Antibody substitutions against a cadherin domain of human Fat 4

This site on a cadherin domain of human Protocadherin Fat 4 mixes exposed hydrophobic side chains with acidic residues, arginines and polar groups, spread over loops, strands and a helix. An antibody Fv has to cover the greasy parts while leaving the charges either paired or in water.

Target: NSTNYTFYFEEEQRAGSFVGKVSAVDKDFGPNGEVRYSFEMVQPDFELHAISGEITNTHQFDRESLMRRRGTAVFSFTVIATDQGIPQPLKDQATVHVYMKDINDNAPKF

Starting Fv: VH: QVQLQESGPGLVKPSQTLSLTCSFSGFSLSYSDVTIGWIRQPSGKGLEWLAHIFNDKFIEYNPSLKSRLTISKDTSKNQVSLKITSVTAADTAVYFCAHDRQVSGAFDYWGQGTLVTVSS VL: DIQMTQSTSSLSASVGDRVTITCRASQSINGYLNWYQQKPGKAVKLLIYYAKYLISGVPSRFSGSGSGTDYTLTISSLQQEDFATYFCQQSWYYPPTFGQGTKLEIK

Predicted starting complex, target first:
């Protein structure tokens, strides 16, 4: 069963804000349990920290602009966890979904 | 192995409704988070994006054609359909469906296209 | 809508040649530029996304570059199977828009 992550991320956050974290903990991973994370394909809207598995945005998102540009305010992508195994590294993958929250959902109303 | 195939009527008379179907193999619309789009190419012209649908809930249409377009998804048949009403000769084109797995705006798998001719 | 311009509609070249195809956006598209290959009777094939990243299985002789409004696709040593029409497409602005294509023909 593949691991699936769902993160909810508020729009209008400055670049480098925390989106979510992926973590691969598996008894089959290689010596010392060290894991490196990478995107299956480059994700220009996010950065993935190779060691920690933390995901951050690369720019401020505007949920309505995303809806118009892409037809959706959802990102979907694959993350790969790679161990330092011998004689060759082992890999696993997970699907990540990031749903944009409208900042107005949290704004006070009169 | 992801594959898409368009199906259409070939020939349609002016003022009628053009119906197109995209069928999928190698993945399931019920369990996949993908955007499915329709793009057309009139003879000797460039590509024009028409519409796309993600997860039943997120539908967008080319603003210049929006009043004539309807995109829908039938997960039980593993199909996406596009209807274009009130067709004219300007709607003669090869119609492609395409798939955007990362929901990124880049269409990574396309069908081979189906020619639709609008003629009296 | 954002206009995508491929200034050359047809380009003649020989096997082994280095070929460069250009694409210009009417506004900055922040690197959200994709390249496609189209051959008659075949499905359209995505080659490059986000200006410079190759799709898995695309030969390394293909490369992309550019930023802002100006982008290029380069084929470093043209092969027989590369004769096709090439389209750029932006995905930064709504709606997504395509260049009109550059047809690469045998000289």
């Amino acid at each position: 069963n593949s691991t699936n992550y769902t993160f909810y991320f508020e729009e209008e956050q400055r670049a480098g804000s925390f989106v979510g974290k992926v973590s691969a903990v598996d008894k089959d991973f290689g010596p010392n349990g060290e894991v490196r994370y990478s995107f299956e394909m480059v994700q220009p809207d996010f950065e993935l920290h190779a060691i920690s598995g933390e995901i951050t945005n690369t720019h401020q998102f505007d949920r309505e602009s995303l809806m118009r540009r892409r037809g959706t305010a959802v990102f979907s992508f694959t993350v790969i966890a790679t161990d330092q195994g011998i004689p060759q590294p082992l890999k696993d993958q997970a699907t990540v979904h990031v749903y944009m929250k409208d900042i107005n959902d949290n704004a006070p109303k009169f | 192995q992801v594959q898409l195939q368009e199906s259409g009527p070939g020939l349609v008379k002016p003022s009628q409704t053009l119906s197109l179907t995209c069928s999928f193999s190698g993945f399931s619309l019920s369990y996949s988070d993908v955007t499915i789009g329709w793009i057309r190419q009139p003879s000797g012209k460039g590509l024009e994006w028409l519409a796309h649908i993600f997860n039943d809930k997120f539908i967008e249409y080319n603003p210049s054609l929006k009043s004539r377009l309807t995109i829908s998804k039938d997960t039980s048949k593993n199909q996406v359909s596009l209807k274009i009403t009130s067709v004219t000769a300007a709607d003669t084109a090869v119609y492609f469906c395409a798939h955007d797995r990362q929901v990124s705006g880049a269409f990574d798998y396309w069908g081979q296209g189906t020619l639709v001719t609008v003629s009296s | 809508d954002i206009q995508m311009t491929q200034s050359t509609s047809s380009l003649s070249a020989s096997v082994g040649d280095r070929v460069t195809i250009t694409c210009r956006a009417s506004q900055s598209i922040n690197g959200y530029l994709n390249w496609y290959q189209q051959k008659p009777g075949k499905a359209v094939k995505l080659l490059i996304y986000y200006a410079k990243y190759l799709i898995s299985g695309v030969p390394s002789r293909f490369s992309g570059s550019g930023s802002g409004t100006d982008y290029t696709l380069t084929i470093s040593s043209l092969q027989q199977e590369d004769f096709a029409t090439y389209f750029c497409q932006q995905s930064w602005y709504y709606p997504p828009t395509f260049g009109q294509g550059t047809k690469l023909e045998i000289k």

All structures and binding outcomes here are computed, not measured. Numbering is sequential along each chain and follows no antibody scheme. Binder residues are marked heavy or light, and all others belong to the target. Each design is made from, and compared with, the best design so far.

Problem 1. Heavy Asp33 rests against and hydrogen-bonds to target His97. Does heavy Asp33Leu strengthen binding?

Solution. No, predicted binding stays roughly where it was. Leucine still touches His97 and its backbone bonds to Ser76, so the carboxylate seems dispensable.

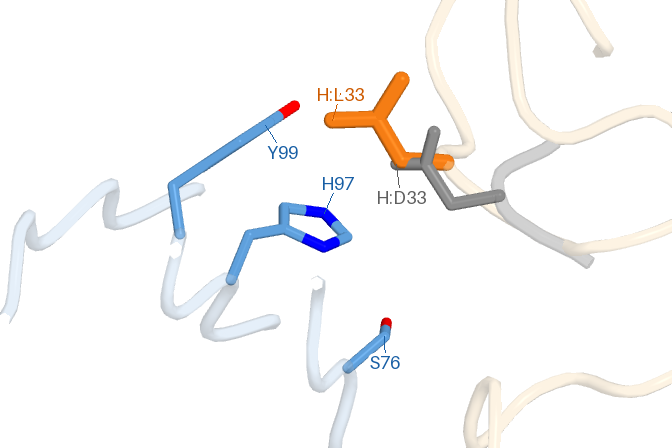
Heavy Asp33Leu, with the old side chain gray, the new one orange, and target Ser76, His97 and Tyr99 blue. Here and below, any dashes link polar atoms that lie close in one sampled model; a bond that most other predictions lack is treated as absent in the text.

Problem 2. Heavy Gln102 touches Met41 and hydrogen-bonds to Gln43. Would heavy Gln102Asp loosen the grip?

Solution. No, the modelled grip is about the same. Aspartate keeps the Gln43 bond and trades Met41 for Phe77, apparently an even exchange.

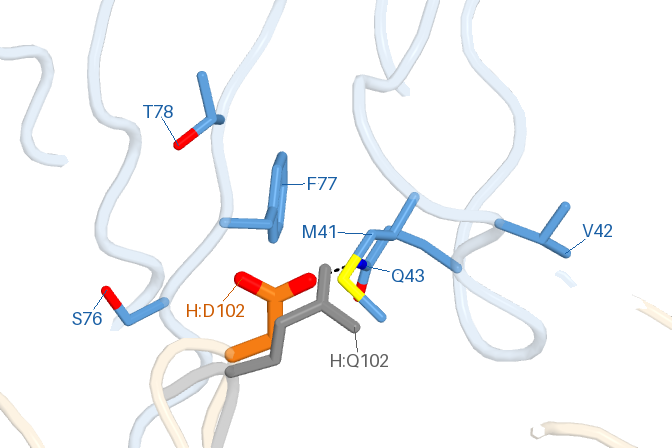
Heavy Gln102Asp near target Met41, Gln43 and Phe77.

Problem 3. Light Tyr53 lies against Val42, and light Tyr93 grazes Arg69. True or false: light Tyr53Arg + Tyr93Asp outperforms the starting design.

Solution. False, they are predicted to tie. Arginine retains the Val42 contact and aspartate forms a salt bridge with Arg68, perhaps offset by lost contacts with His97.

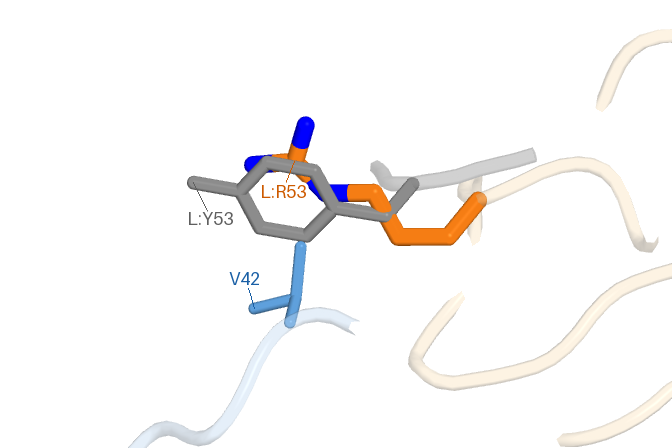
Light Tyr53Arg beside target Val42.

Problem 4. Heavy Arg101 forms a salt bridge with Glu40. Light Tyr49 covers Met41 and Val42 and hydrogen-bonds to the Val42 backbone. Does heavy Arg101Ser + light Tyr49Leu strengthen binding?

Solution. No, predicted binding is far weaker, and no reliable pose emerges. Leucine cannot supply tyrosine's hydrogen bond, which may matter, but the two substitutions' effects cannot be separated.

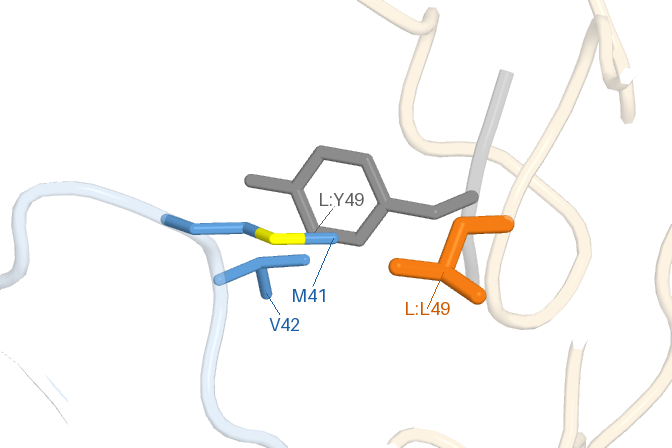
Light Tyr49Leu with target Met41 and Val42.

Problem 5. Light Tyr94 leans on Arg68 and Arg69. Would light Tyr94Asp lose grip?

Solution. No, the computed grip holds about steady. Aspartate touches both arginines without forming a salt bridge, which may be why its charge brings no gain.

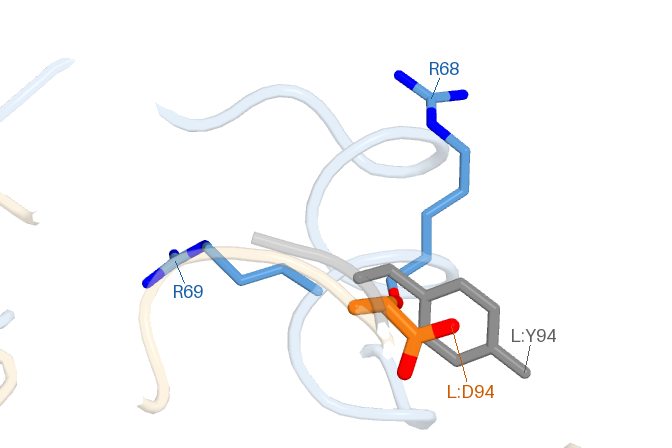
Light Tyr94Asp beside target Arg68 and Arg69.

Problem 6. Heavy Arg101 pairs with Glu40, heavy Gln102 meets Met41 and Gln43, heavy Ser104 brushes Arg70, and light Tyr94 meets Arg68 and Arg69. True or false: heavy Arg101Tyr + Gln102Ser + Ser104Trp + light Tyr94Trp beats the starting design.

Solution. False, it is predicted to underperform, and its placement is uncertain. The added aromatic bulk may crowd the interface.

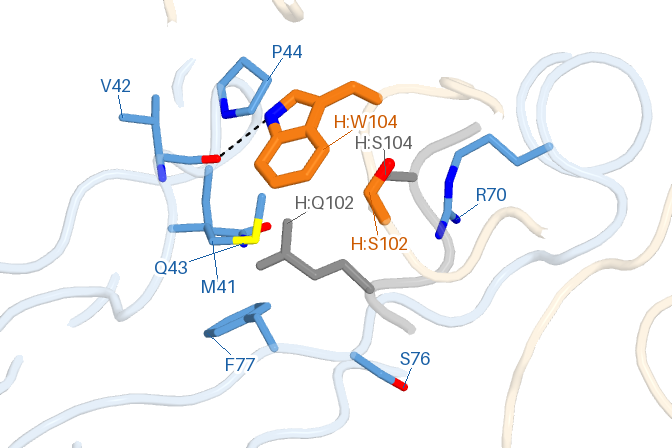
Heavy Ser104Trp + Gln102Ser with target Met41, Gln43 and Arg70.

Problem 7. Heavy Phe58 rests on Met67 and Thr72, and light Tyr53 on Val42. Does heavy Phe58Glu + light Tyr53Arg improve the hold?

Solution. No, the modelled hold is much weaker. There is no trustworthy pose to explain it, although giving up both aromatic contacts together may be costly.

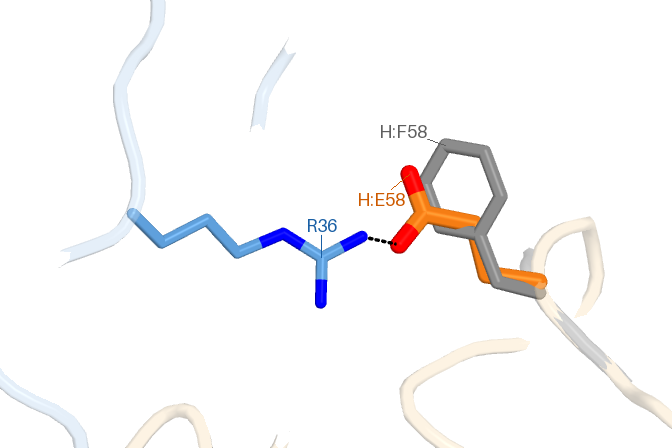
Heavy Phe58Glu near target Arg36, with the old binder laid onto the new pose.

Problem 8. Heavy His52 touches Arg70 and Gly71 and hydrogen-bonds to their backbone, while heavy Arg101 pairs with Glu40. Would heavy His52Glu + Arg101Asp loosen the grip?

Solution. Yes, the predicted grip loosens greatly, with no dependable pose. Aspartate may repel Glu40, and glutamate may be a poor replacement for histidine against the target backbone.

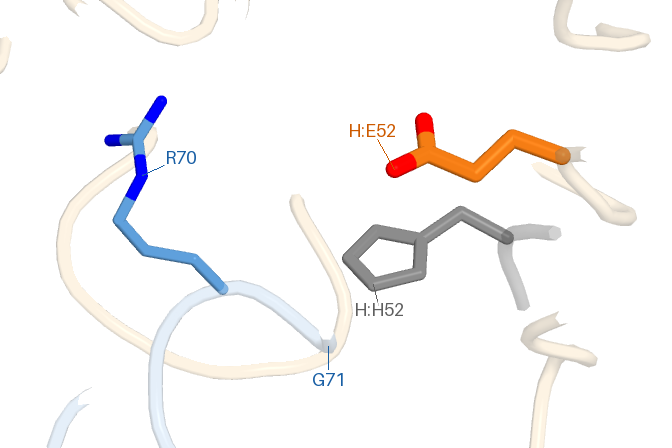
Heavy His52Glu with target Arg70 and Gly71.

Problem 9. Heavy Gln102 contacts Met41 and Gln43, and heavy Val103 contacts Arg70 and Thr72. Light Trp92 meets Arg69, and light Tyr94 meets Arg68 and Arg69. True or false: heavy Gln102Glu + Val103Gly + light Trp92Tyr + Tyr94Phe outperforms the starting design.

Solution. False, the prediction is a tie. Glutamate adds hydrogen bonds to Ser76 and Thr78, and phenylalanine a backbone bond to Arg68. These gains may be cancelled because glutamate sits near acidic Glu40, glycine loses Thr72, and tyrosine lacks tryptophan's backbone bond to Arg69.

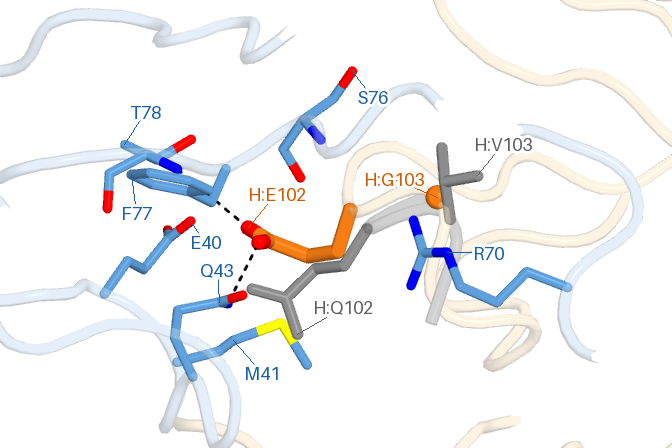
Heavy Gln102Glu + Val103Gly among target Glu40, Arg70, Ser76 and Thr78.

Problem 10. Heavy Gln102 still contacts Met41 and Gln43. Does heavy Gln102Leu strengthen binding?

Solution. No, computed binding hardly moves. Leucine keeps Met41 but drops the Gln43 hydrogen bond, suggesting that this bond is not essential. The starting design remains the best so far.

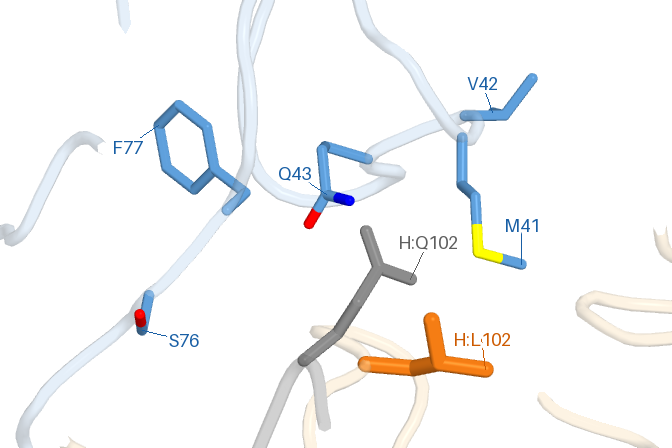
Heavy Gln102Leu near target Met41, Gln43 and Phe77.

Problem 11. Heavy Phe58 rests on Met67 and Thr72, heavy Glu60 skims Met67 and Gly71, heavy Gln102 meets Met41 and Gln43, and light Tyr93 grazes Arg69. Would heavy Phe58Glu + Glu60Asn + Gln102Asp + light Tyr93Asp lose grip?

Solution. No, the predicted grip tightens, and all four substitutions are carried forward. Heavy Glu58 hydrogen-bonds to Thr72, heavy Asn60 settles against Gly71, and heavy Asp102 meets Gln43 and Phe77 despite nearby Glu40. Light Asp93 only brushes Arg68 and Arg69. Heavy Phe58Glu also appears in the much weaker design 7, so context seems to matter. Removing the neighbouring acid at heavy 60 may help accommodate it.

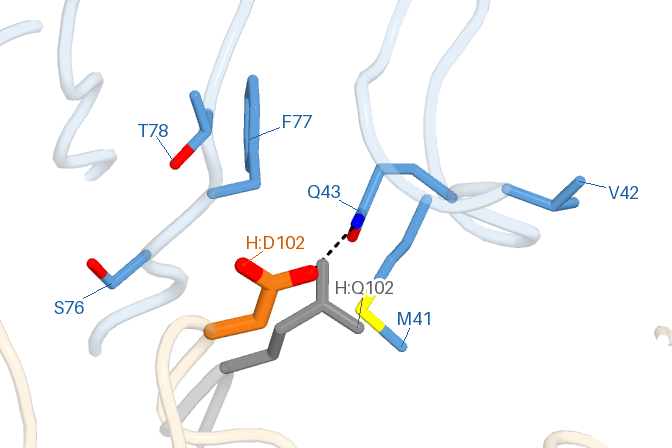
Heavy Gln102Asp with target Met41, Gln43 and Phe77.

Problem 12. Light Tyr50 lies on Pro44, and light Ser91 just reaches Arg69. True or false: light Tyr50Leu + Ser91Gln outperforms the best design so far.

Solution. True, by a large predicted margin, and both are kept. Leucine touches Val42 as well as Pro44, while glutamine has no stable target contact. Elsewhere, heavy Asn55 gains a hydrogen bond to Tyr99. Leucine may fit the hydrophobic patch better, though glutamine could contribute indirectly.

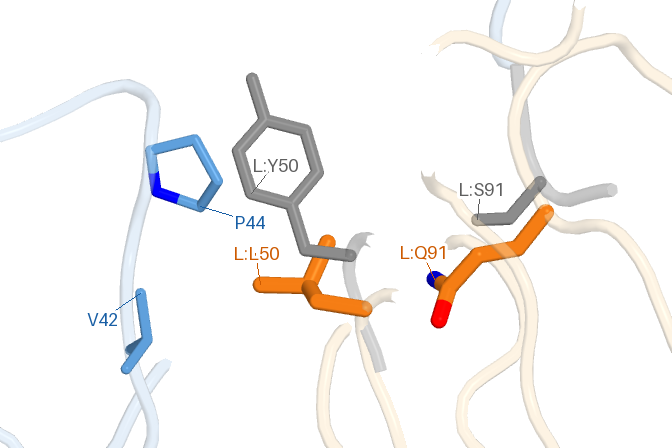
Light Tyr50Leu + Ser91Gln with target Val42 and Pro44.

Problem 13. Heavy Arg101 now pairs with Glu40, touches Met41 and hydrogen-bonds to Thr78, while light Tyr53 rests on Val42. Does heavy Arg101Ile + light Tyr53Val strengthen binding?

Solution. No, predicted binding weakens. Isoleucine keeps only Met41, and valine still meets Val42. Either branched side chain may fit less well than the one it replaces.

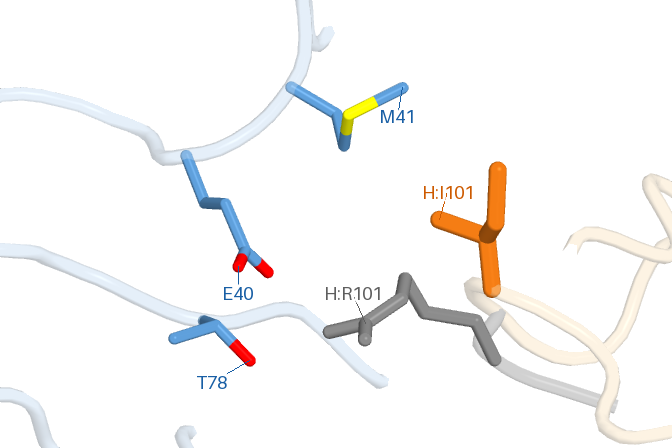
Heavy Arg101Ile beside target Glu40, Met41 and Thr78.

Problem 14. Heavy Asp33 now hydrogen-bonds to Asn4 and touches His97. Would heavy Asp33Gln loosen the grip?

Solution. No, the modelled grip is much the same, so aspartate stays. Glutamine touches His97 and bonds to it through its own backbone, again suggesting a tolerant position.

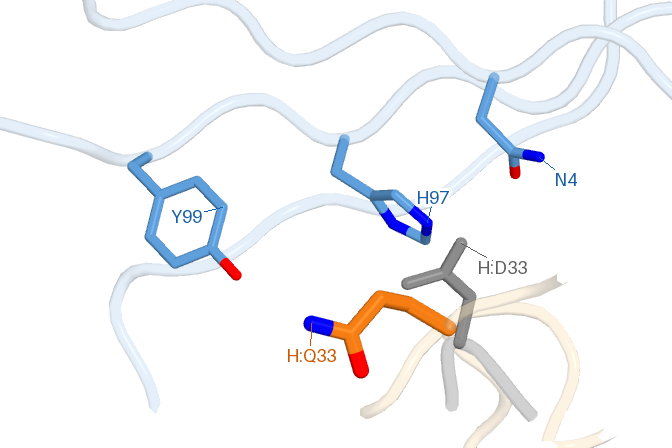
Heavy Asp33Gln near target Asn4, His97 and Tyr99.

Problem 15. Heavy Arg101 still engages Glu40, Met41 and Thr78. True or false: heavy Arg101Ala outperforms the best design so far.

Solution. True, it is predicted to bind better and is carried forward. Alanine retains only Met41, but heavy Tyr31, Ser32 and Asp33 gain hydrogen bonds to target Ser2, Asn4 and His97, respectively. A small nonpolar side chain may let that neighbouring loop settle. Salt bridges also carry a cost in shedding water, so this one may be worth little.

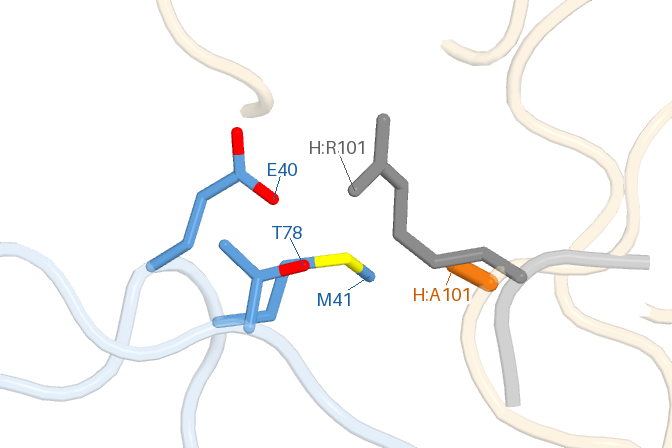
Heavy Arg101Ala beside target Glu40, Met41 and Thr78.

Problem 16. Heavy Glu58 contacts Thr72 and Val74, and heavy Val103 contacts Thr72 and Ser76. Light Leu50 covers Val42 and Pro44, and light Tyr53 touches Val42. Does heavy Glu58Asp + Val103Asn + light Leu50Tyr + Tyr53Asn improve the hold?

Solution. No, the computed hold is far weaker. Heavy Asp58 still bonds to Thr72, heavy Asn103 bonds to Arg70 and Val74, and both light positions keep their partners, so contacts alone do not explain the drop. Polar amides against hydrophobic surface, or the loss of light Leu50, may be responsible.

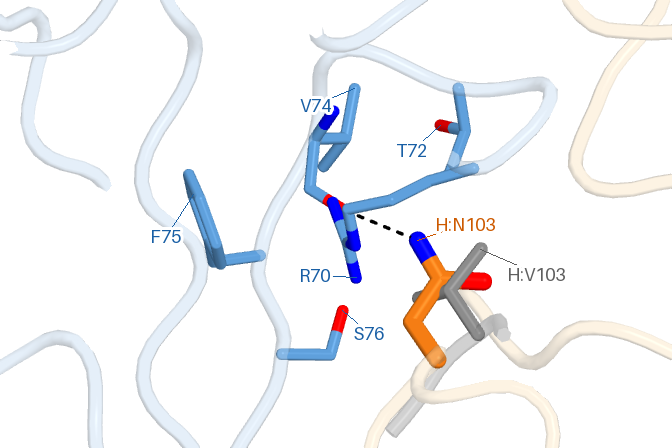
Heavy Val103Asn among target Arg70, Thr72, Val74 and Ser76.

Design 15 is the best overall, with a confidently modelled interface and far better predicted binding than the start. It carries heavy Phe58Glu + Glu60Asn + Arg101Ala + Gln102Asp and light Tyr50Leu + Ser91Gln + Tyr93Asp.

Final Fv: VH: QVQLQESGPGLVKPSQTLSLTCSFSGFSLSYSDVTIGWIRQPSGKGLEWLAHIFNDKEINYNPSLKSRLTISKDTSKNQVSLKITSVTAADTAVYFCAHDADVSGAFDYWGQGTLVTVSS VL: DIQMTQSTSSLSASVGDRVTITCRASQSINGYLNWYQQKPGKAVKLLIYLAKYLISGVPSRFSGSGSGTDYTLTISSLQQEDFATYFCQQQWDYPPTFGQGTKLEIK

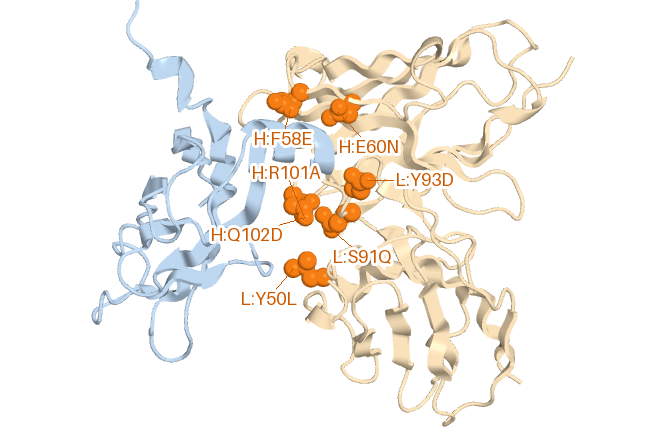
The whole final complex, with the target pale blue, the binder pale orange and side chains that differ from the start as orange spheres.

The predictions favor hydrophobic cover for target Met41, Val42 and Pro44, supplied by light Tyr49, Leu50, Tyr53 and Ile55, with a small alanine at heavy 101. They place aromatic heavy Phe54 over Val74, His97 and Tyr99, nonpolar heavy Val103 against Thr72 and Ser76, and light Trp92 and Tyr94 along target Arg69 to Gly71. Hydrogen bonds from heavy 31 to 33 and from polar heavy Asn55, Glu58 and Asn60 complete the interface. Heavy 33, heavy 102 and light 94 tolerate the single substitutions tried without gaining from them.

The predictions disfavor designs that replace light Tyr49, put acids at heavy 52 and 101, load the third heavy loop with large aromatics, or put asparagine at heavy 103 and light 53, although each warning rests on combined substitutions. Overall, they favor close nonpolar fit and hydrogen bonds over salt bridges.